User: The target is the Knr4/Smi1-like domain-containing protein from Planctomycetia, with the sequence MSDREDLYRRFVDRFHAGKRSRPAAEAQVETAEAALGVLWPESYRRFALDCGALYTPSLLDLIVERKSGYSDVQQFLTPRQSVTETRRSGLEPAGACLVWATDCMGNLFAFRDLPASPPRLSDAPVWLFDHEENETTVEAASFDAWLARFLDL
The binder is a 77-residue minibinder that starts out as MKLKEKLSFLDRVQIRFVLISMYEEITGSDDSDGFIDELEKKLSKEELVEFIVEVAEKHGLDPDLSDIYRVKKILKK

In silico complex, binder last:
Amino acid sequence: MSDREDLYRRFVDRFHAGKRSRPAAEAQVETAEAALGVLWPESYRRFALDCGALYTPSLLDLIVERKSGYSDVQQFLTPRQSVTETRRSGLEPAGACLVWATDCMGNLFAFRDLPASPPRLSDAPVWLFDHEENETTVEAASFDAWLARFLDL
Amino acid sequence: MKLKEKLSFLDRVQIRFVLISMYEEITGSDDSDGFIDELEKKLSKEELVEFIVEVAEKHGLDPDLSDIYRVKKILKK
Repeated sequence: MSDREDLYRRFVDRFHAGKRSRPAAEAQVETAEAALGVLWPESYRRFALDCGALYTPSLLDLIVERKSGYSDVQQFLTPRQSVTETRRSGLEPAGACLVWATDCMGNLFAFRDLPASPPRLSDAPVWLFDHEENETTVEAASFDAWLARFLDL
Repeated sequence: MKLKEKLSFLDRVQIRFVLISMYEEITGSDDSDGFIDELEKKLSKEELVEFIVEVAEKHGLDPDLSDIYRVKKILKK
């Protein structure tokens, strides 16, 4: 089991609750990539294929208890949902973005500046779009680092 | 607090994600954008809240909004 695969399994085992997860098929990811004109980072592509779209409602409790200051995540989107929410987001007129998760308030987690052609990035910085303040900030240097910080709480 | 009262404090972005979640639970499908987009065109936020309450009762759903209230509590220090 690679370090990345172990990280994703540990995150899901600890924080997934509620509705069943919906692992993506490769064709669904490829369709979403084509629709958005971007290649997904290998980190998130692997997460989507192995773990899928899922809910993490209990993560907020840990964030608050530990006074971490992190933004929570509540819902990871399916490839279809990602296409819709990316297009609705207004984040990038050029279409180089991917929205892939939300916090409990409906703020959007995204990747930006994704390549349209090979090679795909190994990983990408995590951006958060705060819809109430209309601000976009970098939450973590990579998807893997972003997930790992929740496991260290 | 009743579900309708809880939903009344949500903004339209939050309401949309409640609709997405309910659609998935009822239908088993992630193909909700056409339905939700059309619903949002026809209904005000208040009417969407009423719709969610009716559908939740009809289908025996209990949308979990507790995280939104916890975040709002933190911000109110």
Nothing here has been assayed: the structures, and every effect on binding, are a model's predictions. Trial 1 makes two mutations to the starting design, aspartate 11 to serine in a loop and arginine 16 to asparagine in helix 2. How does the pair fare?

Advisor: It is strongly disfavored by the calculation, so the starting design remains the current lead. In that design, the binder's Asp11 hydrogen-bonds to the target's His131, though it also sits near the like-charged Glu132. The binder's Arg16 forms a salt bridge with the target's Glu85 and lies against Arg88. With both mutations the model finds no dependable placement, so the new contacts can't be read. Two charged side chains become neutral, which probably weakens this edge, but the trial can't say which loss matters more.

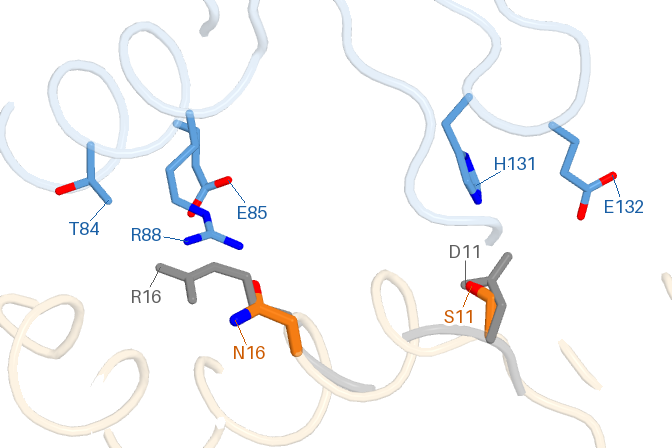
Aspartate 11 to serine and arginine 16 to asparagine, laid onto the earlier design's pose, with old side chains gray, new ones orange and the target's Thr84, Glu85, Arg88, His131 and Glu132 blue. The close-ups each come from a single predicted structure, whose polar contacts are dashed; the discussion ignores those that don't recur across predictions.

User: Trial 2 goes back to the current lead and changes glutamine 14 to leucine, also in helix 2. The two side chains are similar in size, but one is polar and the other greasy. What is predicted?

Advisor: The leucine version is a far poorer predicted binder, and the lead doesn't change. Gln14 uses its side chain to hydrogen-bond to the backbone of the target's Met105, and it also rests against that residue. Leucine can't make a hydrogen bond through its side chain, which is the likely reason for the drop. The model has no trustworthy pose for the variant, so what Leu14 would touch is unknown.

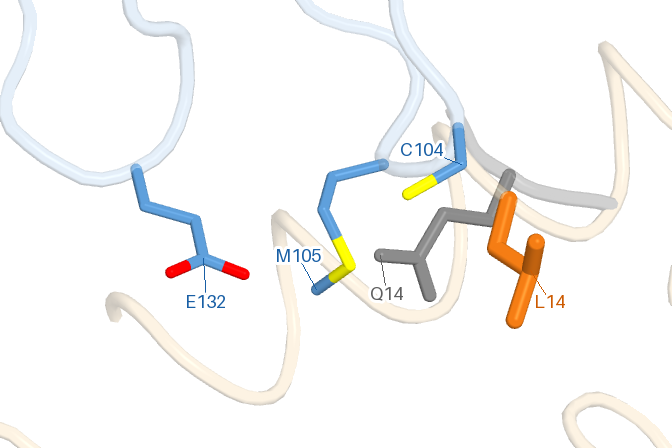
Glutamine 14 to leucine, laid onto the earlier design's pose, near the target's Cys104, Met105 and Glu132.

User: Trial 3 returns to position 11 with a single mutation, aspartate 11 to lysine. Does reversing the charge help or hurt?

Advisor: It is predicted to be highly deleterious, and the current lead stands. Lysine might have looked attractive beside the target's Glu132, but Asp11 is the residue that hydrogen-bonds to His131, and that acidic partner is now gone. This is probably the larger cost. Once more the predicted complex is too uncertain to show what replaces the old contact. Because this mutation was made alone, it ties a large predicted loss to position 11 itself.

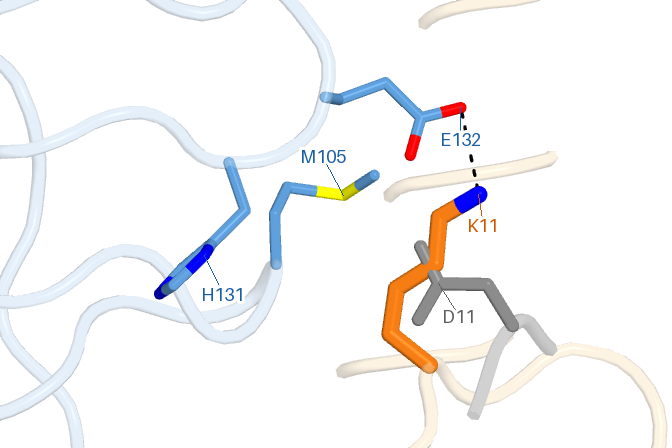
Aspartate 11 to lysine, near the target's Met105, His131 and Glu132.

User: Trial 4 makes two mutations near the end of the binder: arginine 70 to lysine in helix 5, and lysine 77 to serine in the final loop. What happens?

Advisor: Predicted affinity is higher, and the double mutant becomes the current lead. The contacts don't explain why. Arg70 forms a salt bridge with the target's Asp61, and Lys70 keeps it. Residue 77 has no steady contact with the target either before or after. The gain belongs to the pair, and neither mutation can claim it from this trial.

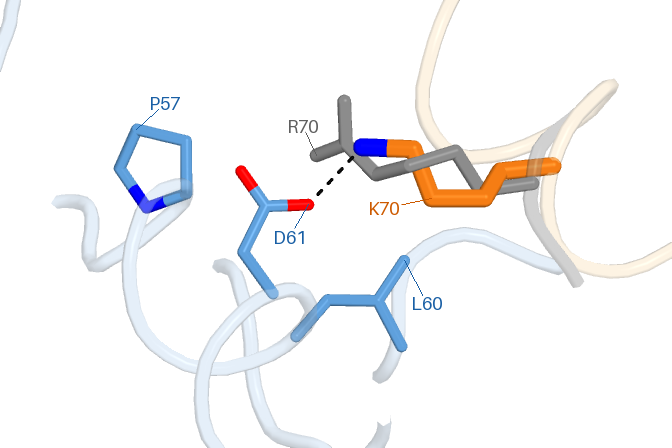
Arginine 70 to lysine, near the target's Pro57, Leu60 and Asp61.

User: Trial 5 starts from that new lead and changes aspartate 30 to glutamate, in the loop after helix 2. The charge is the same and the side chain slightly longer. Is that tolerated?

Advisor: No, the calculation disfavors it by a wide margin, and the lead is kept. Asp30 is a busy residue: it hydrogen-bonds to the target's Thr78, forms a salt bridge with Arg80, and lies against both of them and Gln81. Since glutamate carries the same charge, its extra length is the likelier problem in such a crowded spot. That stays an inference, as the model can't place this variant with confidence.

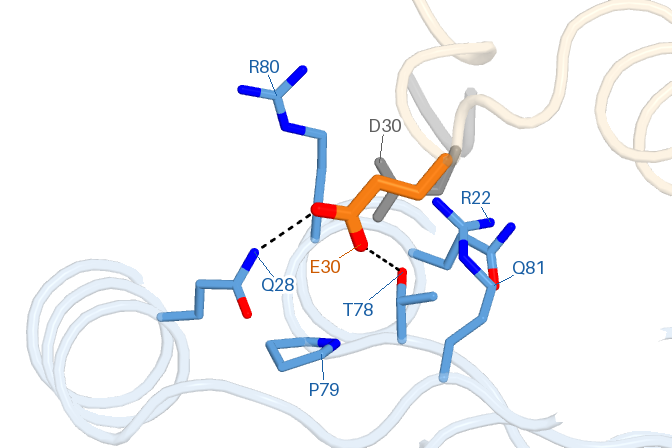
Aspartate 30 to glutamate, near the target's Arg22, Gln28, Thr78, Pro79, Arg80 and Gln81.

User: Trial 6 changes phenylalanine 17 to glutamine in helix 2, trading a large aromatic ring for a polar side chain. What does the model make of it?

Advisor: The glutamine version is a better predicted binder and takes over as the current lead. Phe17 lies against the target's Glu85, Thr102 and Gly106. Gln17 instead hydrogen-bonds through its side chain to the backbone of Asp103 and Gly106. A polar side chain probably suits exposed backbone better than a ring that can't hydrogen-bond to it. The gain comes even though the binder's Arg16 loses its salt bridge with Glu85 in this model.

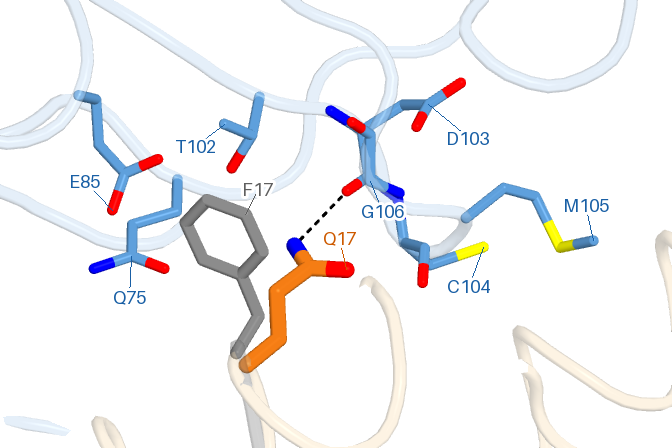
Phenylalanine 17 to glutamine, near the target's Gln75, Glu85, Thr102, Asp103, Cys104, Met105 and Gly106.

User: Trial 7 combines serine 29 to glutamine, in a loop, with isoleucine 68 to valine, in helix 5. How does the current lead respond?

Advisor: Predicted affinity is much lower, so neither mutation is carried forward. Ser29 makes only marginal contact with the target's Arg22, while Ile68 rests against Cys104 and Met105. Valine is smaller than isoleucine and may fill that greasy patch less well, but the larger side chain at position 29 could equally be to blame. No reliable pose emerges, and the pair can't be separated.

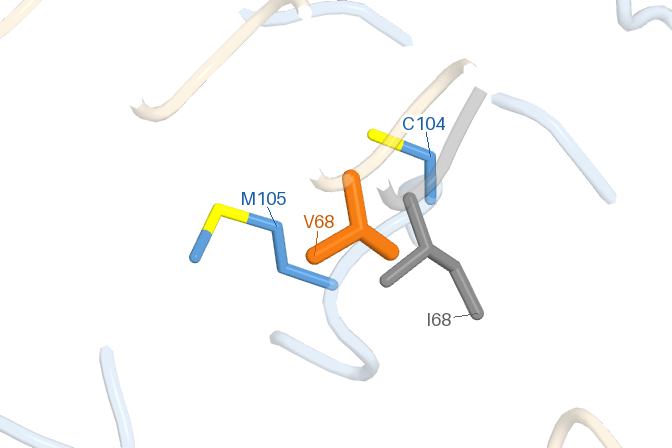
Isoleucine 68 to valine, near the target's Cys104 and Met105.

User: Trial 8 pairs valine 13 to threonine in helix 2 with aspartate 33 to glutamine in helix 3. Is the pair favored?

Advisor: The pair is disfavored, plainly though not drastically, and the lead holds. Thr13 still lies against the target's Gly106 and His131, as Val13 did. Gln33 loses Asp33's hydrogen bond to Thr84 but touches Thr84 and Gln81. Nearby, the binder's Gln14 and Gln17 lose their hydrogen bonds to the target's backbone, while Arg16 regains its salt bridge with Glu85. Those lost hydrogen bonds may account for the result, but which mutation disturbs them is unclear.

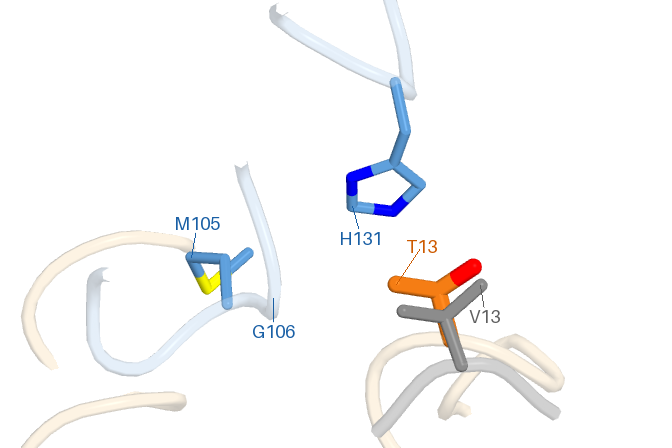
Valine 13 to threonine, near the target's Met105, Gly106 and His131.

User: Trial 9 changes glutamate 40 to glutamine in helix 3, which removes a charge and little else. What is the effect?

Advisor: It is predicted to be deleterious, and the current lead survives. Glu40 forms a salt bridge with the target's Arg88, whereas Gln40 hardly reaches that residue. Losing the attraction between opposite charges is the probable cause. The binder's Arg16 picks up its salt bridge with Glu85 here, but that doesn't rescue the prediction.

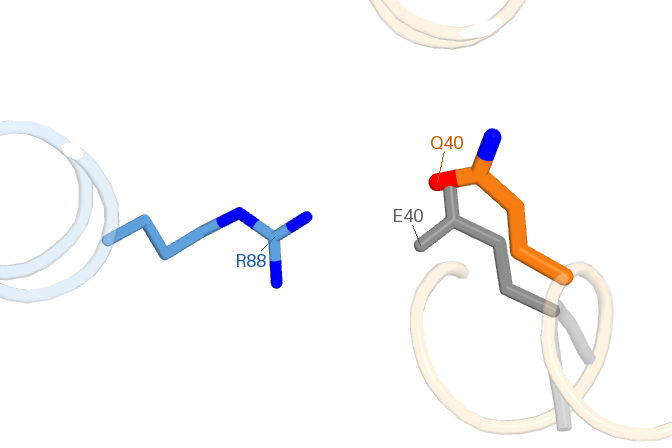
Glutamate 40 to glutamine, near the target's Arg88.

User: Trial 10 revisits position 17, now glutamine in the lead, and changes it to glutamate. Does a negative charge work there?

Advisor: It is a far poorer predicted binder, so Gln17 stays. Gln17 hydrogen-bonds to the backbone of the target's Asp103 and Gly106. Glutamate brings a negative charge close to the acidic Asp103, and repulsion is the likely trouble. The model gives no dependable arrangement for Glu17, so its actual neighbors can't be described.

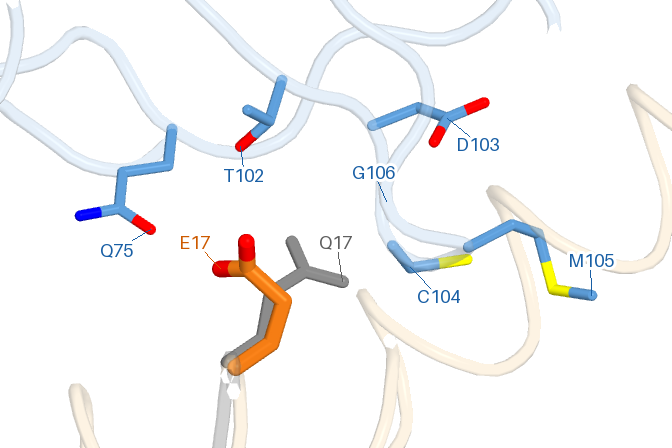
Glutamine 17 to glutamate, laid onto the earlier design's pose, near the target's Gln75, Thr102, Asp103, Cys104, Met105 and Gly106.

User: Trial 11 puts arginine back at position 70 in helix 5, as the single mutation lysine 70 to arginine. Does it matter?

Advisor: The mutation is predicted to be neutral, and the lead keeps its lysine. Lys70 forms a salt bridge with the target's Asp61 and rests against Leu60. Arg70 keeps the salt bridge and lies against Asp61 instead. Either positive side chain appears to serve here. The result also gives no sign that lysine 70 alone produced the earlier gain, though the lead has changed since then.

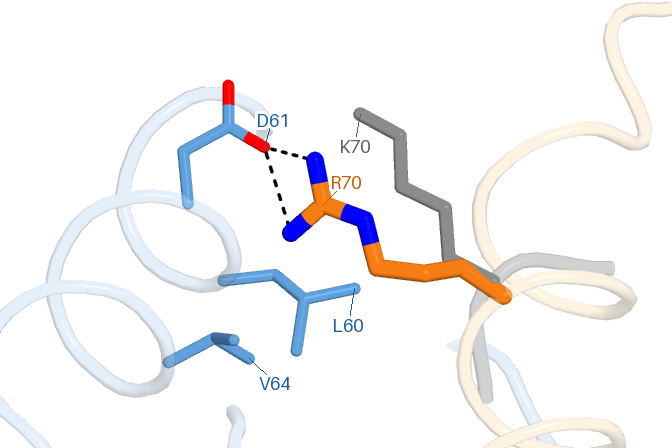
Lysine 70 to arginine, near the target's Leu60, Asp61 and Val64.

User: Trial 12 changes aspartate 67 to asparagine in helix 5, keeping the shape but dropping the charge. What does the calculation say?

Advisor: It favors the mutation, and the asparagine version becomes the current lead. Asp67 touches the target's Leu60, Gln74 and Cys104 and hydrogen-bonds to Gln74, but it also sits close to the like-charged Asp61. Asn67 keeps the hydrogen bond to Gln74 and adds one from its side chain to the backbone of Pro57. Removing a negative charge near Asp61 probably helps. The binder's Arg16 also recovers its salt bridge with Glu85.

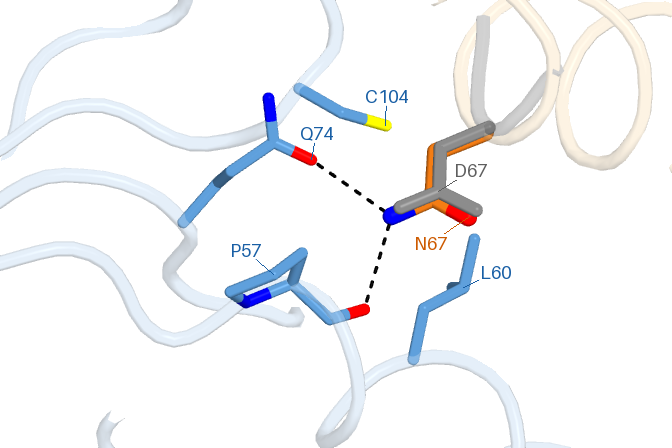
Aspartate 67 to asparagine, near the target's Pro57, Leu60, Gln74 and Cys104.

User: Trial 13 changes glutamate 24 to aspartate in helix 2, one step shorter with the same charge. Better or worse?

Advisor: Predicted affinity is higher, and Asp24 joins the current lead. Glu24 forms a salt bridge with the target's Lys19 and hydrogen-bonds to Tyr55 and Gln81. Asp24 gives those up, but lies against Lys19 and forms a salt bridge with Arg22. Nearby, the salt bridge to the target's Arg80 passes from the binder's Asp30 to its Asp33, which loses its hydrogen bond to Thr84. The negative charge still has a basic partner, yet the contacts alone don't show why the shorter acid comes out ahead.

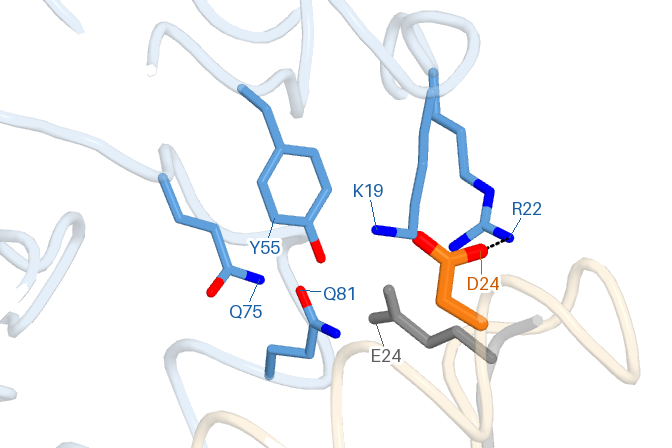
Glutamate 24 to aspartate, near the target's Lys19, Arg22, Tyr55, Gln75 and Gln81.

User: Trial 14 brings in two aromatic residues, glutamine 14 to phenylalanine in helix 2 and serine 29 to tryptophan in the loop. What is predicted?

Advisor: The pair is predicted to be strongly deleterious, and the lead is unchanged. Gln14 hydrogen-bonds to the backbone of the target's Met105, which phenylalanine can't do. That fits the large loss seen with leucine 14 alone. Ser29 has only slight contact with the target's Arg22, and tryptophan's share in the outcome can't be isolated. The model doesn't settle on a pose for this variant.

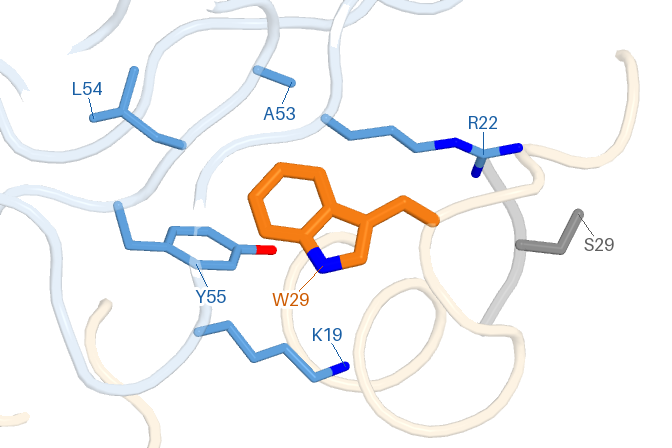
Serine 29 to tryptophan, near the target's Lys19, Arg22, Ala53, Leu54 and Tyr55.

User: Trial 15 changes glutamate 25 to histidine in helix 2. How much does this position count?

Advisor: Apparently little: the calculation sees almost no difference, and the lead keeps Glu25. That side chain lies against the target's Lys19, while His25 has no lasting contact with the target. The binder's Ser21 and Asp24 also let go of Lys19. Since the prediction barely moves, these contacts with Lys19 seem to contribute little.

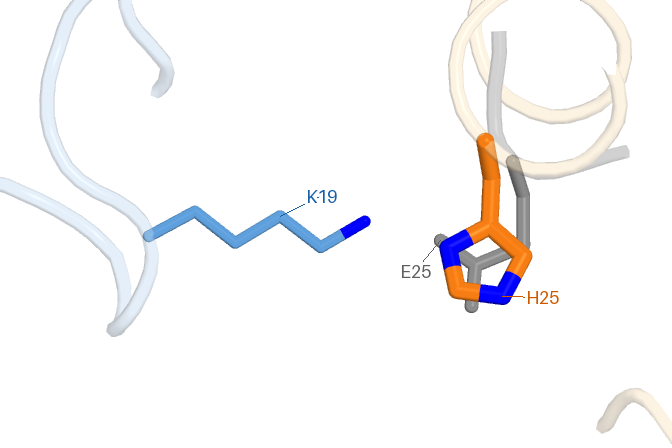
Glutamate 25 to histidine, near the target's Lys19.

User: Trial 16 tests position 24 again, changing aspartate 24 to leucine. Can a greasy side chain take over?

Advisor: Not according to the model, which rates it a far poorer predicted binder; the lead stays put. Asp24 forms a salt bridge with the target's Arg22 and touches Lys19. Leu24 only grazes Arg22, and the binder's Ser21 loses its hydrogen bond to Lys19. An uncharged side chain can't pair with these basic residues, which probably explains much of the drop.

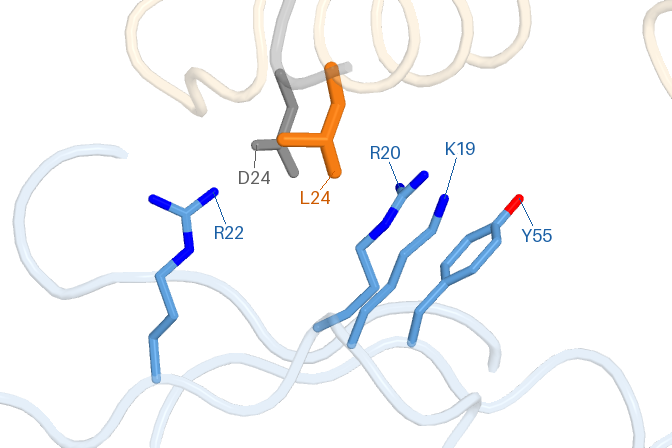
Aspartate 24 to leucine, near the target's Lys19, Arg20, Arg22 and Tyr55.

User: Trial 17 joins arginine 16 to asparagine with aspartate 24 to phenylalanine, both in helix 2. What comes of that?

Advisor: The double mutant is heavily disfavored, and nothing is carried forward. Arg16's salt bridge with the target's Glu85 disappears, though Asn16 hydrogen-bonds to Arg88. Phe24 lies against Arg22 but can't form Asp24's salt bridge. Loss of the acid at position 24 is a likely contributor, given the leucine result, but the share due to Asn16 remains unknown.

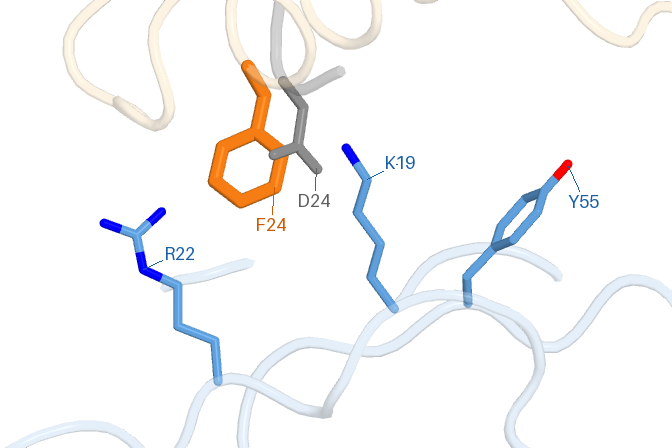
Aspartate 24 to phenylalanine, near the target's Lys19, Arg22 and Tyr55.

User: Trial 18 changes glutamine 17 to lysine, so position 17 now gets a positive charge. What is the verdict?

Advisor: It is predicted to be neutral, and the current lead is retained. Gln17 hydrogen-bonds to the target's Thr102 and to the backbone of Asp103 and Gly106. Lys17 keeps the bonds to Thr102 and Asp103 and lies against Cys104 and Gly106, while the binder's Asn67 loses its hydrogen bond to Gln74. Unlike glutamate, lysine brings no negative charge near Asp103, which may be why it is tolerated.

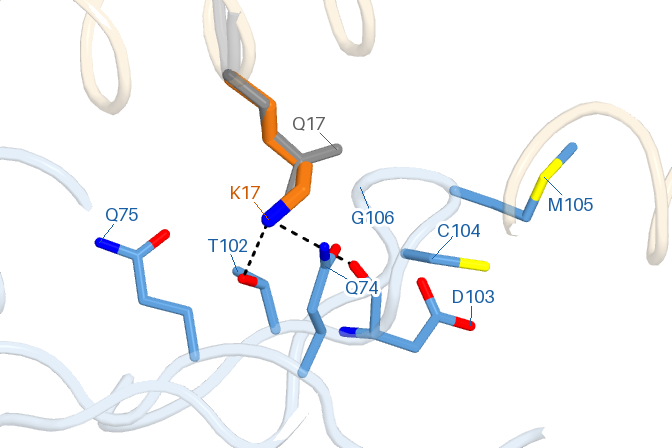
Glutamine 17 to lysine, near the target's Gln74, Gln75, Thr102, Asp103, Cys104, Met105 and Gly106.

User: Where does that leave the design?

Advisor: The best design is the lead from trial 13, and it is a far better predicted binder than the start. It carries glutamine 17, aspartate 24, asparagine 67, lysine 70 and serine 77. Its sequence is MKLKEKLSFLDRVQIRQVLISMYDEITGSDDSDGFIDELEKKLSKEELVEFIVEVAEKHGLDPDLSNIYKVKKILKS

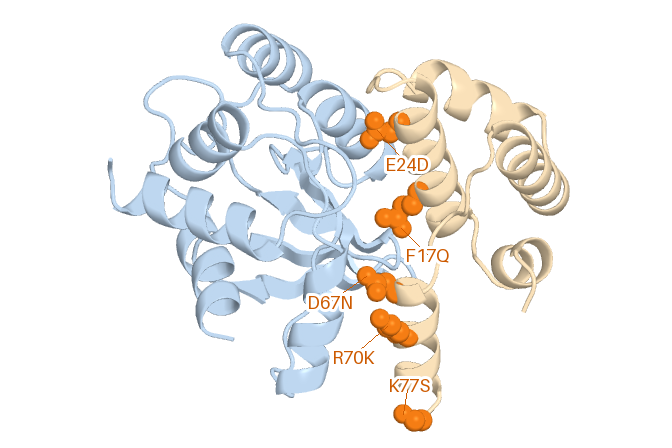
The whole final complex, with the target pale blue, the binder pale orange and the side chains that differ from the start shown as orange spheres.

User: What, then, does this target want from a binder?

Advisor: The predictions favor matching its charges and its exposed backbone. Facing the target's basic residues, they favor acids: aspartate at 24 near Lys19 and Arg22, aspartate at 30 near Arg80, and glutamate at 40 opposite Arg88. Length matters too, since glutamate is disfavored at 30 and ranks below aspartate at 24. Aspartate is also preferred at 11, beside His131.

Around Met105 to Gly106, they favor side chains that can hydrogen-bond to backbone: glutamine at 14, and glutamine or lysine at 17. Greasy replacements at 14 are best avoided, as is glutamate at 17, near Asp103. Close to Asp61, asparagine suits 67 better than aspartate, and either lysine or arginine serves at 70. Position 25 looks tolerant.

Some lessons stay open. Arginine 16, valine 13, aspartate 33, serine 29 and isoleucine 68 were changed only in losing pairs, so keeping them is the cautious choice, not a proven need. Val71 and Ile74, which rest against a greasy patch that includes the target's Leu60 and Val64, were never varied.